Changing a minibinder against argininosuccinate synthase

The target is argininosuccinate synthase from Mesangiospermae: MSLKGDILEDPANEPKKDMFMLTVDPEDAPNQPEYVEIGFVSGLPVSVNGKELSPASLLSELNQIGGRHGVGRIDMVQNRLVGMKSRGVYETPGGTILFSAARELESLTLDRETMQVKDSLALKYAELVYAGRWFDPLRESMDALMEKITETATGSVALKLYKGAIAVTSRKSPYSLHRQDISSFESGDIYDQADAAGFIRLYGLPMRVRAMLENGI

The starting binder is: GPDEEERAFLQFAMMIARTFLKTAKKEGDDEEARRLARELAKILRNNNDDFRQFSDDELADYLLVNVS

A model of the two together, with the target as the first chain:
């Protein structure tokens, strides 16, 4: 939700508390944190705190949860066109929670090269929106690629909400590329015993882990 | 950086709103489909001045018919 008001035309001016419609001010939010868990299937949010919800109910629930903790206030100077700037003040409590959760799940389930492609496409996607080209067939192709890339982004993410802040506290997925026996390098199991031969294996490790999971090995 | 994060958030918001709009249309939830189409319209209008010549409702009507 975008805030409007003549005072906001000057970027030196602070928004007034009564201009915010969806979020309490973080200093007025509860002194006790709230934990929320988001479930995802193939990159799409489907549940909140273990309860499957329709898209409408899911967005509404997260807007209420985030809003009461002052989450998702954004005040920024944006690039509208080449060389042009404008101020935008927004309230996106549910969207901010979902984006934070989705990014963490993707970090767990997508390999490095795929993440790099995804990040590059997201920048181009934004350029299409800024240029008024969101209805172009290119955008549809990019959506299809993004859908394919995020097929394995299935699992859950728990977040802690407190005084306008979000902290991801746990993440899990059946498609996780994280392996405890490899991440426990200090124990000296795999890495110590295979130091000379392991260097090339470490470079290829994320893809080997994914292949093992996909093949049931 | 912050500009890269902003662009990633915009892409995520557009993609999620489009996907939810498609789901609401398939389920015949006309009230939610219109609400989601208005959200998409607001995002488009906030990020491109050419779309500001249309009201939220005019652009939402277009999105309800033309987003697949």

Every structure here is predicted, and each verdict on binding is computed from the modelled interface rather than measured.

What happens when E6K reverses a charge in the binder's first helix? Predicted affinity falls sharply. Like the glutamate, the lysine lies against target M76 and hydrogen bonds to Q78, but the binder shifts, and its R7 loses both a salt bridge to target E127 and contact with Y130. The reversal may disturb how the whole helix sits. The starting design remains the baseline, the best so far, on which each new mutant is built.

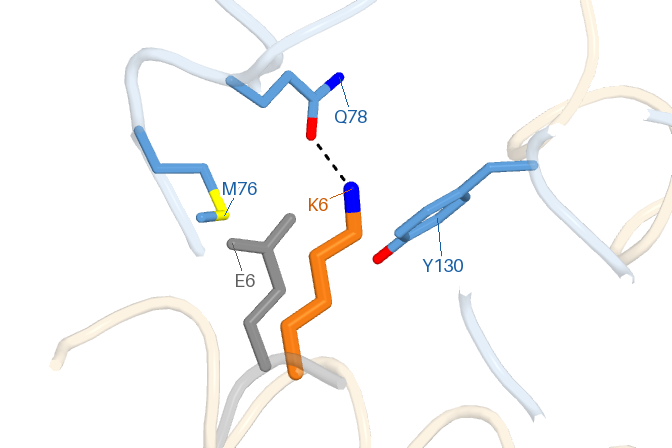
E6K is shown with target M76, Q78 and Y130, with the old side chain gray, the new one orange and the target's residues blue. The close-ups each come from a single predicted structure, whose polar contacts are dashed; a bond that most other predictions lack is treated as absent in the text.

How does L44N, in the binder's second helix, fare? It is a large predicted loss. The leucine rests against target W134 and F135, whereas the mutant cannot be placed reliably, so its contacts are unknown. A small polar amide is probably a poor partner for these aromatic rings, and the leucine stays.

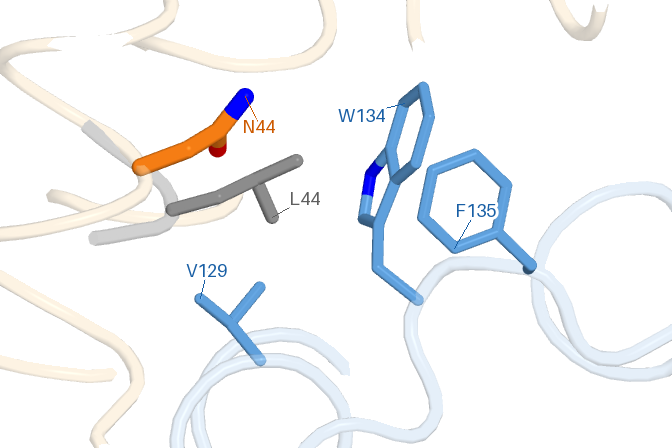
The L44N mutant is laid onto the earlier design's pose, beside target V129, W134 and F135.

What does A17Y do in the first helix? Predicted binding is improved. The alanine has no consistent partner, while the tyrosine reaches target L59, plausibly covering hydrophobic surface that a methyl group cannot. The binder's terminal S68 also gains hydrogen bonds to target R139 and E140. This mutant becomes the baseline.

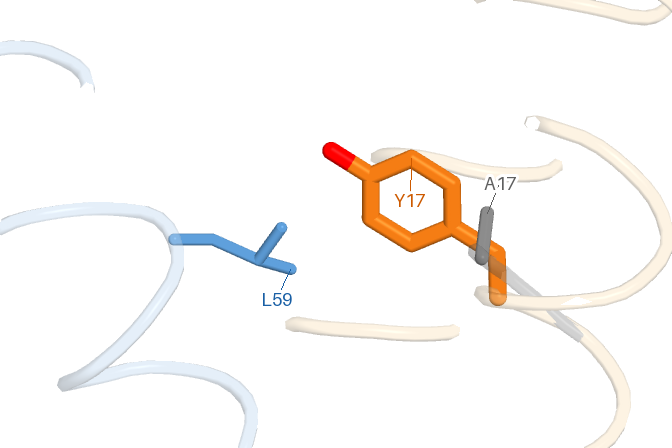
A17Y is shown with target L59.

Suppose the same helix takes M15R+F20W: what follows? Predicted affinity rises, and both changes are carried forward. R15 keeps the methionine's contact with target M146 and adds D143, an acidic neighbor that may suit arginine. W20 lies on target P45 and P55 as the phenylalanine does, but gives up L59. Elsewhere, binder I16 meets target L44, and binder E32 hydrogen bonds to target S54. Neither change can be credited alone.

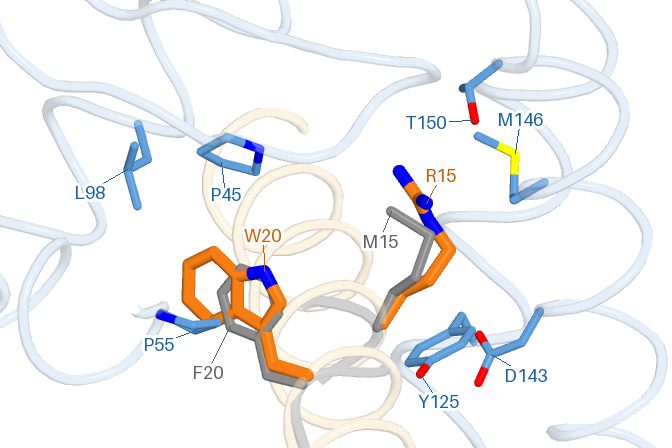
M15R+F20W is shown with target P45, P55, L98, Y125, D143, M146 and T150.

What if both positions become methionine, R15M+W20M? The pair is predicted to destabilize the complex. M15 retains target M146 but loses D143, and M20 still meets both target prolines. The binder's new I16 contact and E32 hydrogen bond disappear. The arginine, an aromatic ring at position 20, or both may matter, and the baseline keeps them.

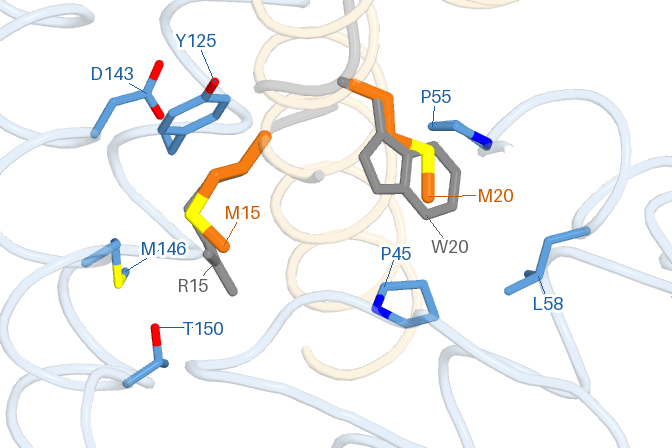
R15M+W20M appears among target P45, P55, L58, Y125, D143, M146 and T150.

Where does R7K+A8L, earlier in that helix, lead? Predicted binding is essentially unchanged. Lysine takes over the arginine's contacts with target L123 and A126. Leucine keeps the alanine's contact with target F99 and extends to D119 and A122, while binder E5 loses its salt bridge to target R103. These effects may cancel, and neither change is kept.

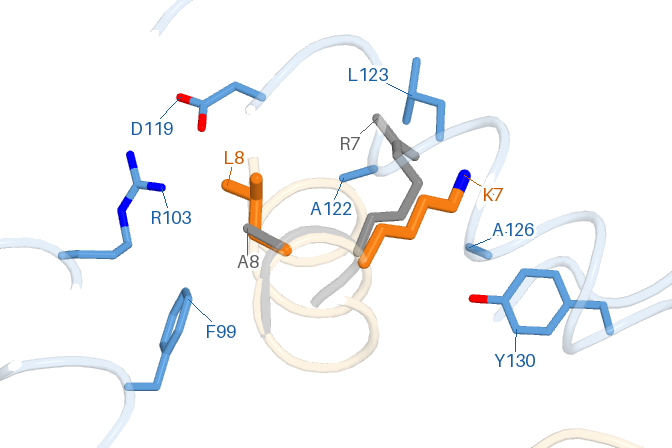
R7K+A8L is shown with target F99, R103, D119, A122, L123, A126 and Y130.

What comes of D50V in the third helix? It is predicted to be neutral. Neither aspartate nor valine makes lasting contact with the target, so the added hydrophobic group seems to have nothing to cover. Binder L40 slips off target W134 without evident cost, and the baseline stands.

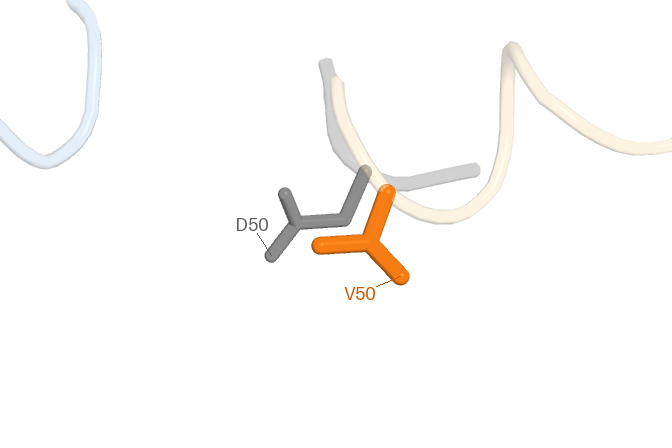
D50V is shown with no target residue near enough to draw.

How does the second helix respond to E39M+N47L? Predicted binding is reduced. M39 touches target L59 as the glutamate does, and L47 adds target V129 to the asparagine's contact with Y130. Farther off, binder F9 leaves target T92, and binder E32 loses its hydrogen bond to target S54. The local packing does not explain the decline, and both changes are dropped.

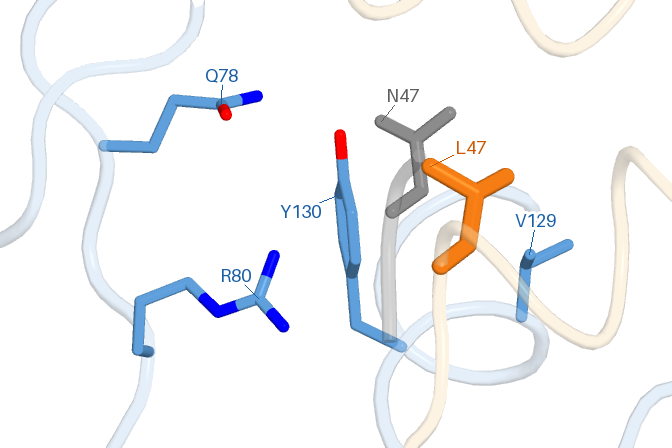
N47L is shown with target Q78, R80, V129 and Y130.

What about R7K+N48S, in the first helix and the loop after the second? Predicted affinity holds about level. K7 again preserves the contacts with target L123 and A126. The asparagine hydrogen bonds to the target backbone at Y130 and the shorter serine at V129, suggesting that either polar group can serve. The baseline is retained.

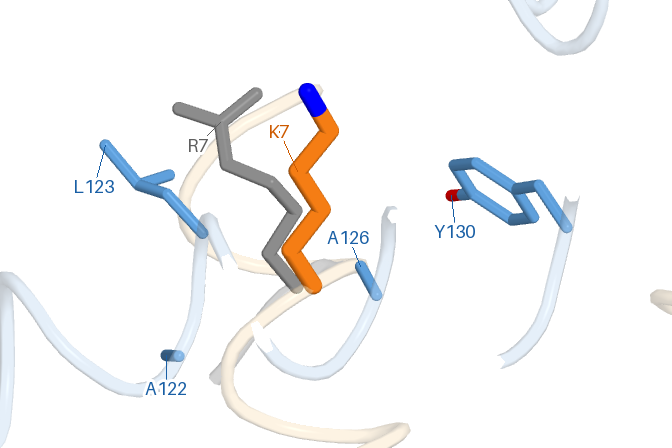
R7K appears beside target A122, L123, A126 and Y130.

What is the effect of E32Y in the second helix? It is predicted to be deleterious. Tyrosine keeps the glutamate's packing and backbone hydrogen bond at target A56 and adds P55, but loses the bond to S54. Binder R35 also comes away from target A56. The bulky ring may fit this spot awkwardly, and E32 stays.

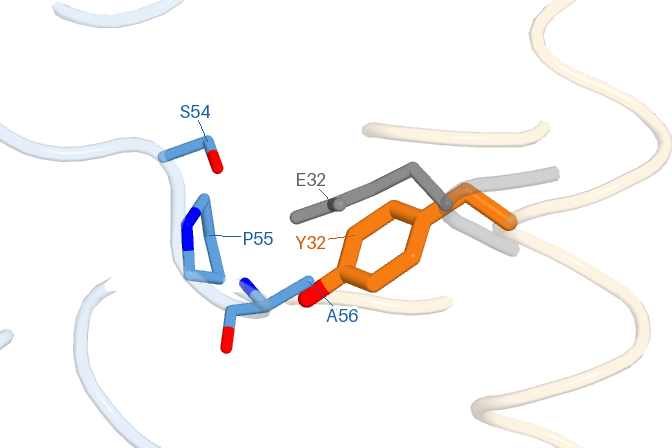
E32Y is shown with target S54, P55 and A56.

What happens when Q11E puts a charge in the middle of the first helix? There is no clear predicted gain or loss. Glutamate, similar in shape to glutamine, keeps target A122 and Y125 and adds M146. Binder R15 now lies near the like charge of target K118. The amide seems dispensable, though the change is not adopted.

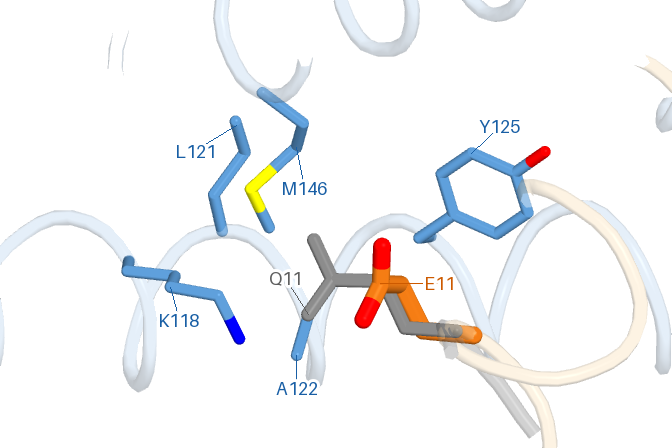
Q11E appears among target K118, L121, A122, Y125 and M146.

How does F12T+N48Q do, shrinking a first-helix residue and lengthening a loop residue? Predicted binding is about the same. The phenylalanine spans target L98, F99 and A102, while threonine reaches only F99. Q48 keeps the bond to the backbone of target Y130 and adds contact with G132. Binder Q11 gains a bond to the backbone of target K118, so new contacts may offset the missing ring. The baseline holds.

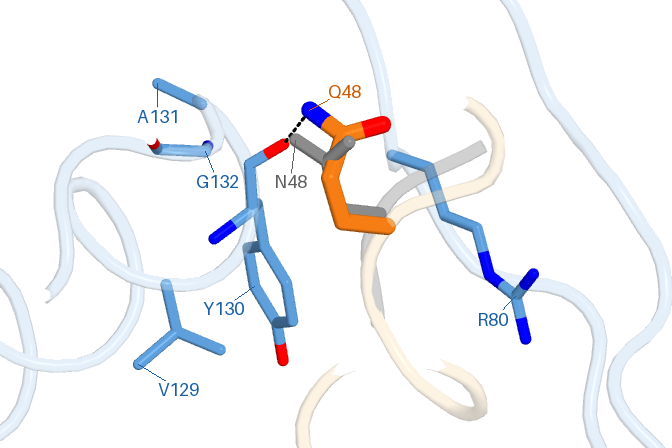
N48Q is shown with target R80, V129, Y130, A131 and G132.

And F9Y+L63R, in the first and fourth helices? Predicted affinity falls, so the pair is set aside. Y9 keeps the phenylalanine's contacts with target T92, G95 and F99. Arginine only grazes target F135, where the leucine packs, and binder Y62 and V67 leave target F135 and W134, respectively. Loosening at this aromatic patch is a plausible cause, although the new hydroxyl at position 9 could contribute.

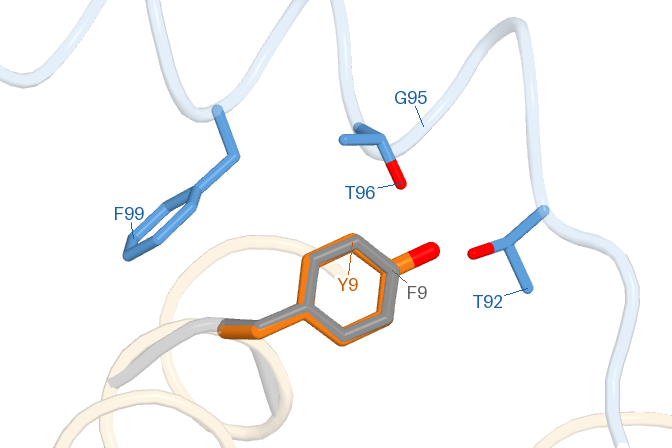
F9Y appears beside target T92, G95, T96 and F99.

What results from Q11M+E32G, in the first and second helices? The combination is predicted to be neutral and is not kept. Methionine adds target L121 and M146 to the glutamine's A122 and Y125. Glycine gives up the glutamate's hydrogen bonds and scarcely meets target A56. Either the extra hydrophobic packing compensates, or those bonds matter little and the trouble with E32Y lies in its bulk.

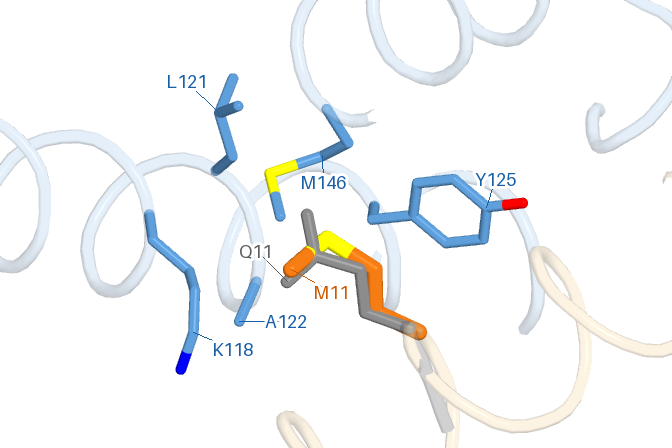
Q11M is shown with target K118, L121, A122, Y125 and M146.

What if F12T+Y62E replaces rings in the first and fourth helices? Predicted affinity hardly moves. T12 again retains only target F99, and E62 makes just glancing contact with target F135, the tyrosine's partner. Binder V67 also leaves target W134. Neither ring appears essential, which hints that the predicted loss with F9Y+L63R involves more than displacing Y62 and V67. The baseline stays.

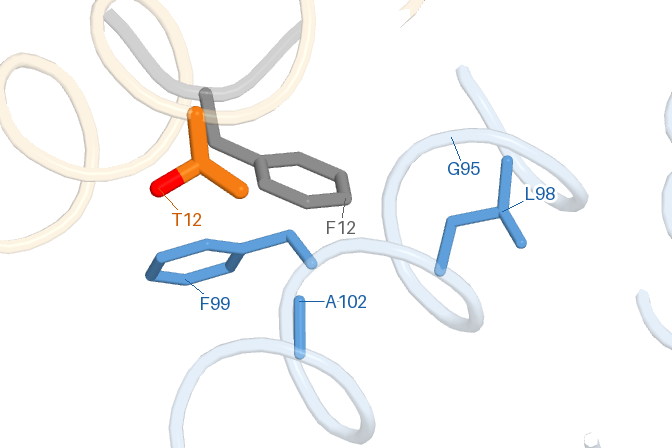
F12T appears with target G95, L98, F99 and A102.

What does swapping an acid for an amide, E39Q, do in the second helix? It brings a predicted loss. Glutamate lies against target L59, but glutamine finds no regular partner, and binder E32 loses its bond to target S54 and its packing on A56. Binder R15 gains a salt bridge to target E106, evidently not enough to compensate. The charge of E39 may help position this helix, and it is kept.

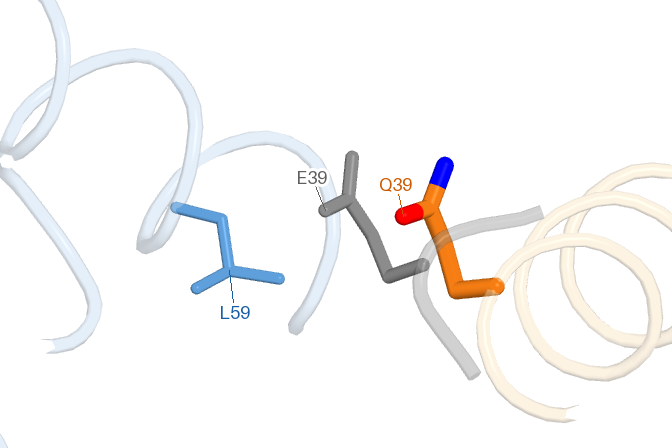
E39Q is shown with target L59.

How do the first two helices take F9M+R35K? Predicted binding is little changed. Methionine stays on target F99 and trades T92 and G95 for T96, so a flexible hydrophobic chain can apparently stand in for the ring. Lysine still touches target A56 but lacks the arginine's hydrogen bond to its backbone. Neither change enters the baseline.

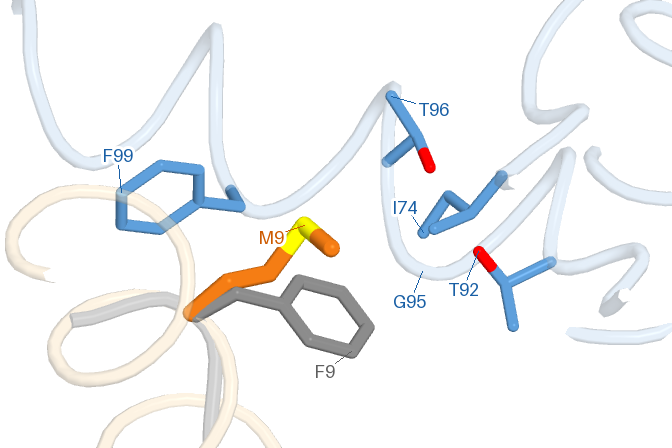
F9M appears among target I74, T92, G95, T96 and F99.

What follows from R35E+E39D, a turn apart in the second helix? These changes are predicted to destabilize the complex. E35 loses the arginine's backbone hydrogen bond to target A56 and only brushes that residue, while the shorter D39 hardly reaches target L59. Lost reach, reversed charge or both could be responsible, and the mutant is discarded.

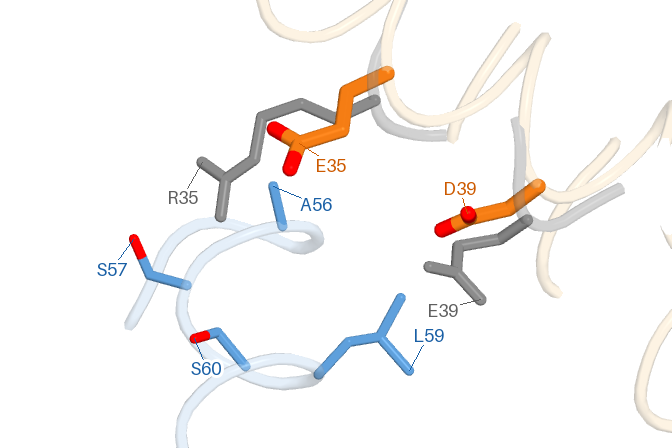
R35E+E39D is shown with target A56, S57, L59 and S60.

The best design overall carries M15R+A17Y+F20W, with a confidently modelled interface and a large predicted gain over the start: GPDEEERAFLQFAMRIYRTWLKTAKKEGDDEEARRLARELAKILRNNNDDFRQFSDDELADYLLVNVS

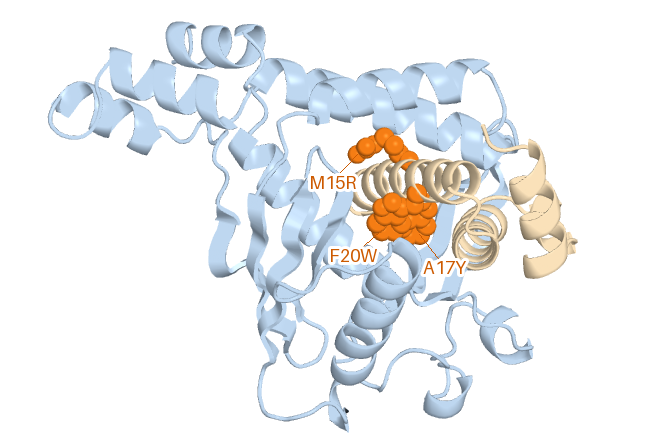
The whole final complex is shown with the target pale blue, the binder pale orange and the side chains that differ from the start as orange spheres.

So what does this target want from a binder? The predictions favor a first helix that lays hydrophobic side chains along target F99, Y125 and V129, with tyrosine at binder position 17 reaching target L59. They favor binder R15 and W20 as a pair, the arginine by target D143 and M146 and the ring on target P45 and P55. In the second helix, they favor leucine at position 44 against target W134, and glutamate at 39, where every mutant carrying a replacement has reduced predicted binding. Glutamate is preferred to lysine at binder position 6, and leucine at 63, against target F135, is probably worth keeping.

The predictions disfavor a polar amide at binder position 44, a bulky ring at 32, and the pairs F9Y+L63R and R35E+E39D. Binder positions 7, 8, 11, 12, 48, 50 and 62 appear tolerant of the changes tried, although most are tested only in pairs, and the mutants with extra hydrophobic contact at 8 or 11 bring no predicted gain.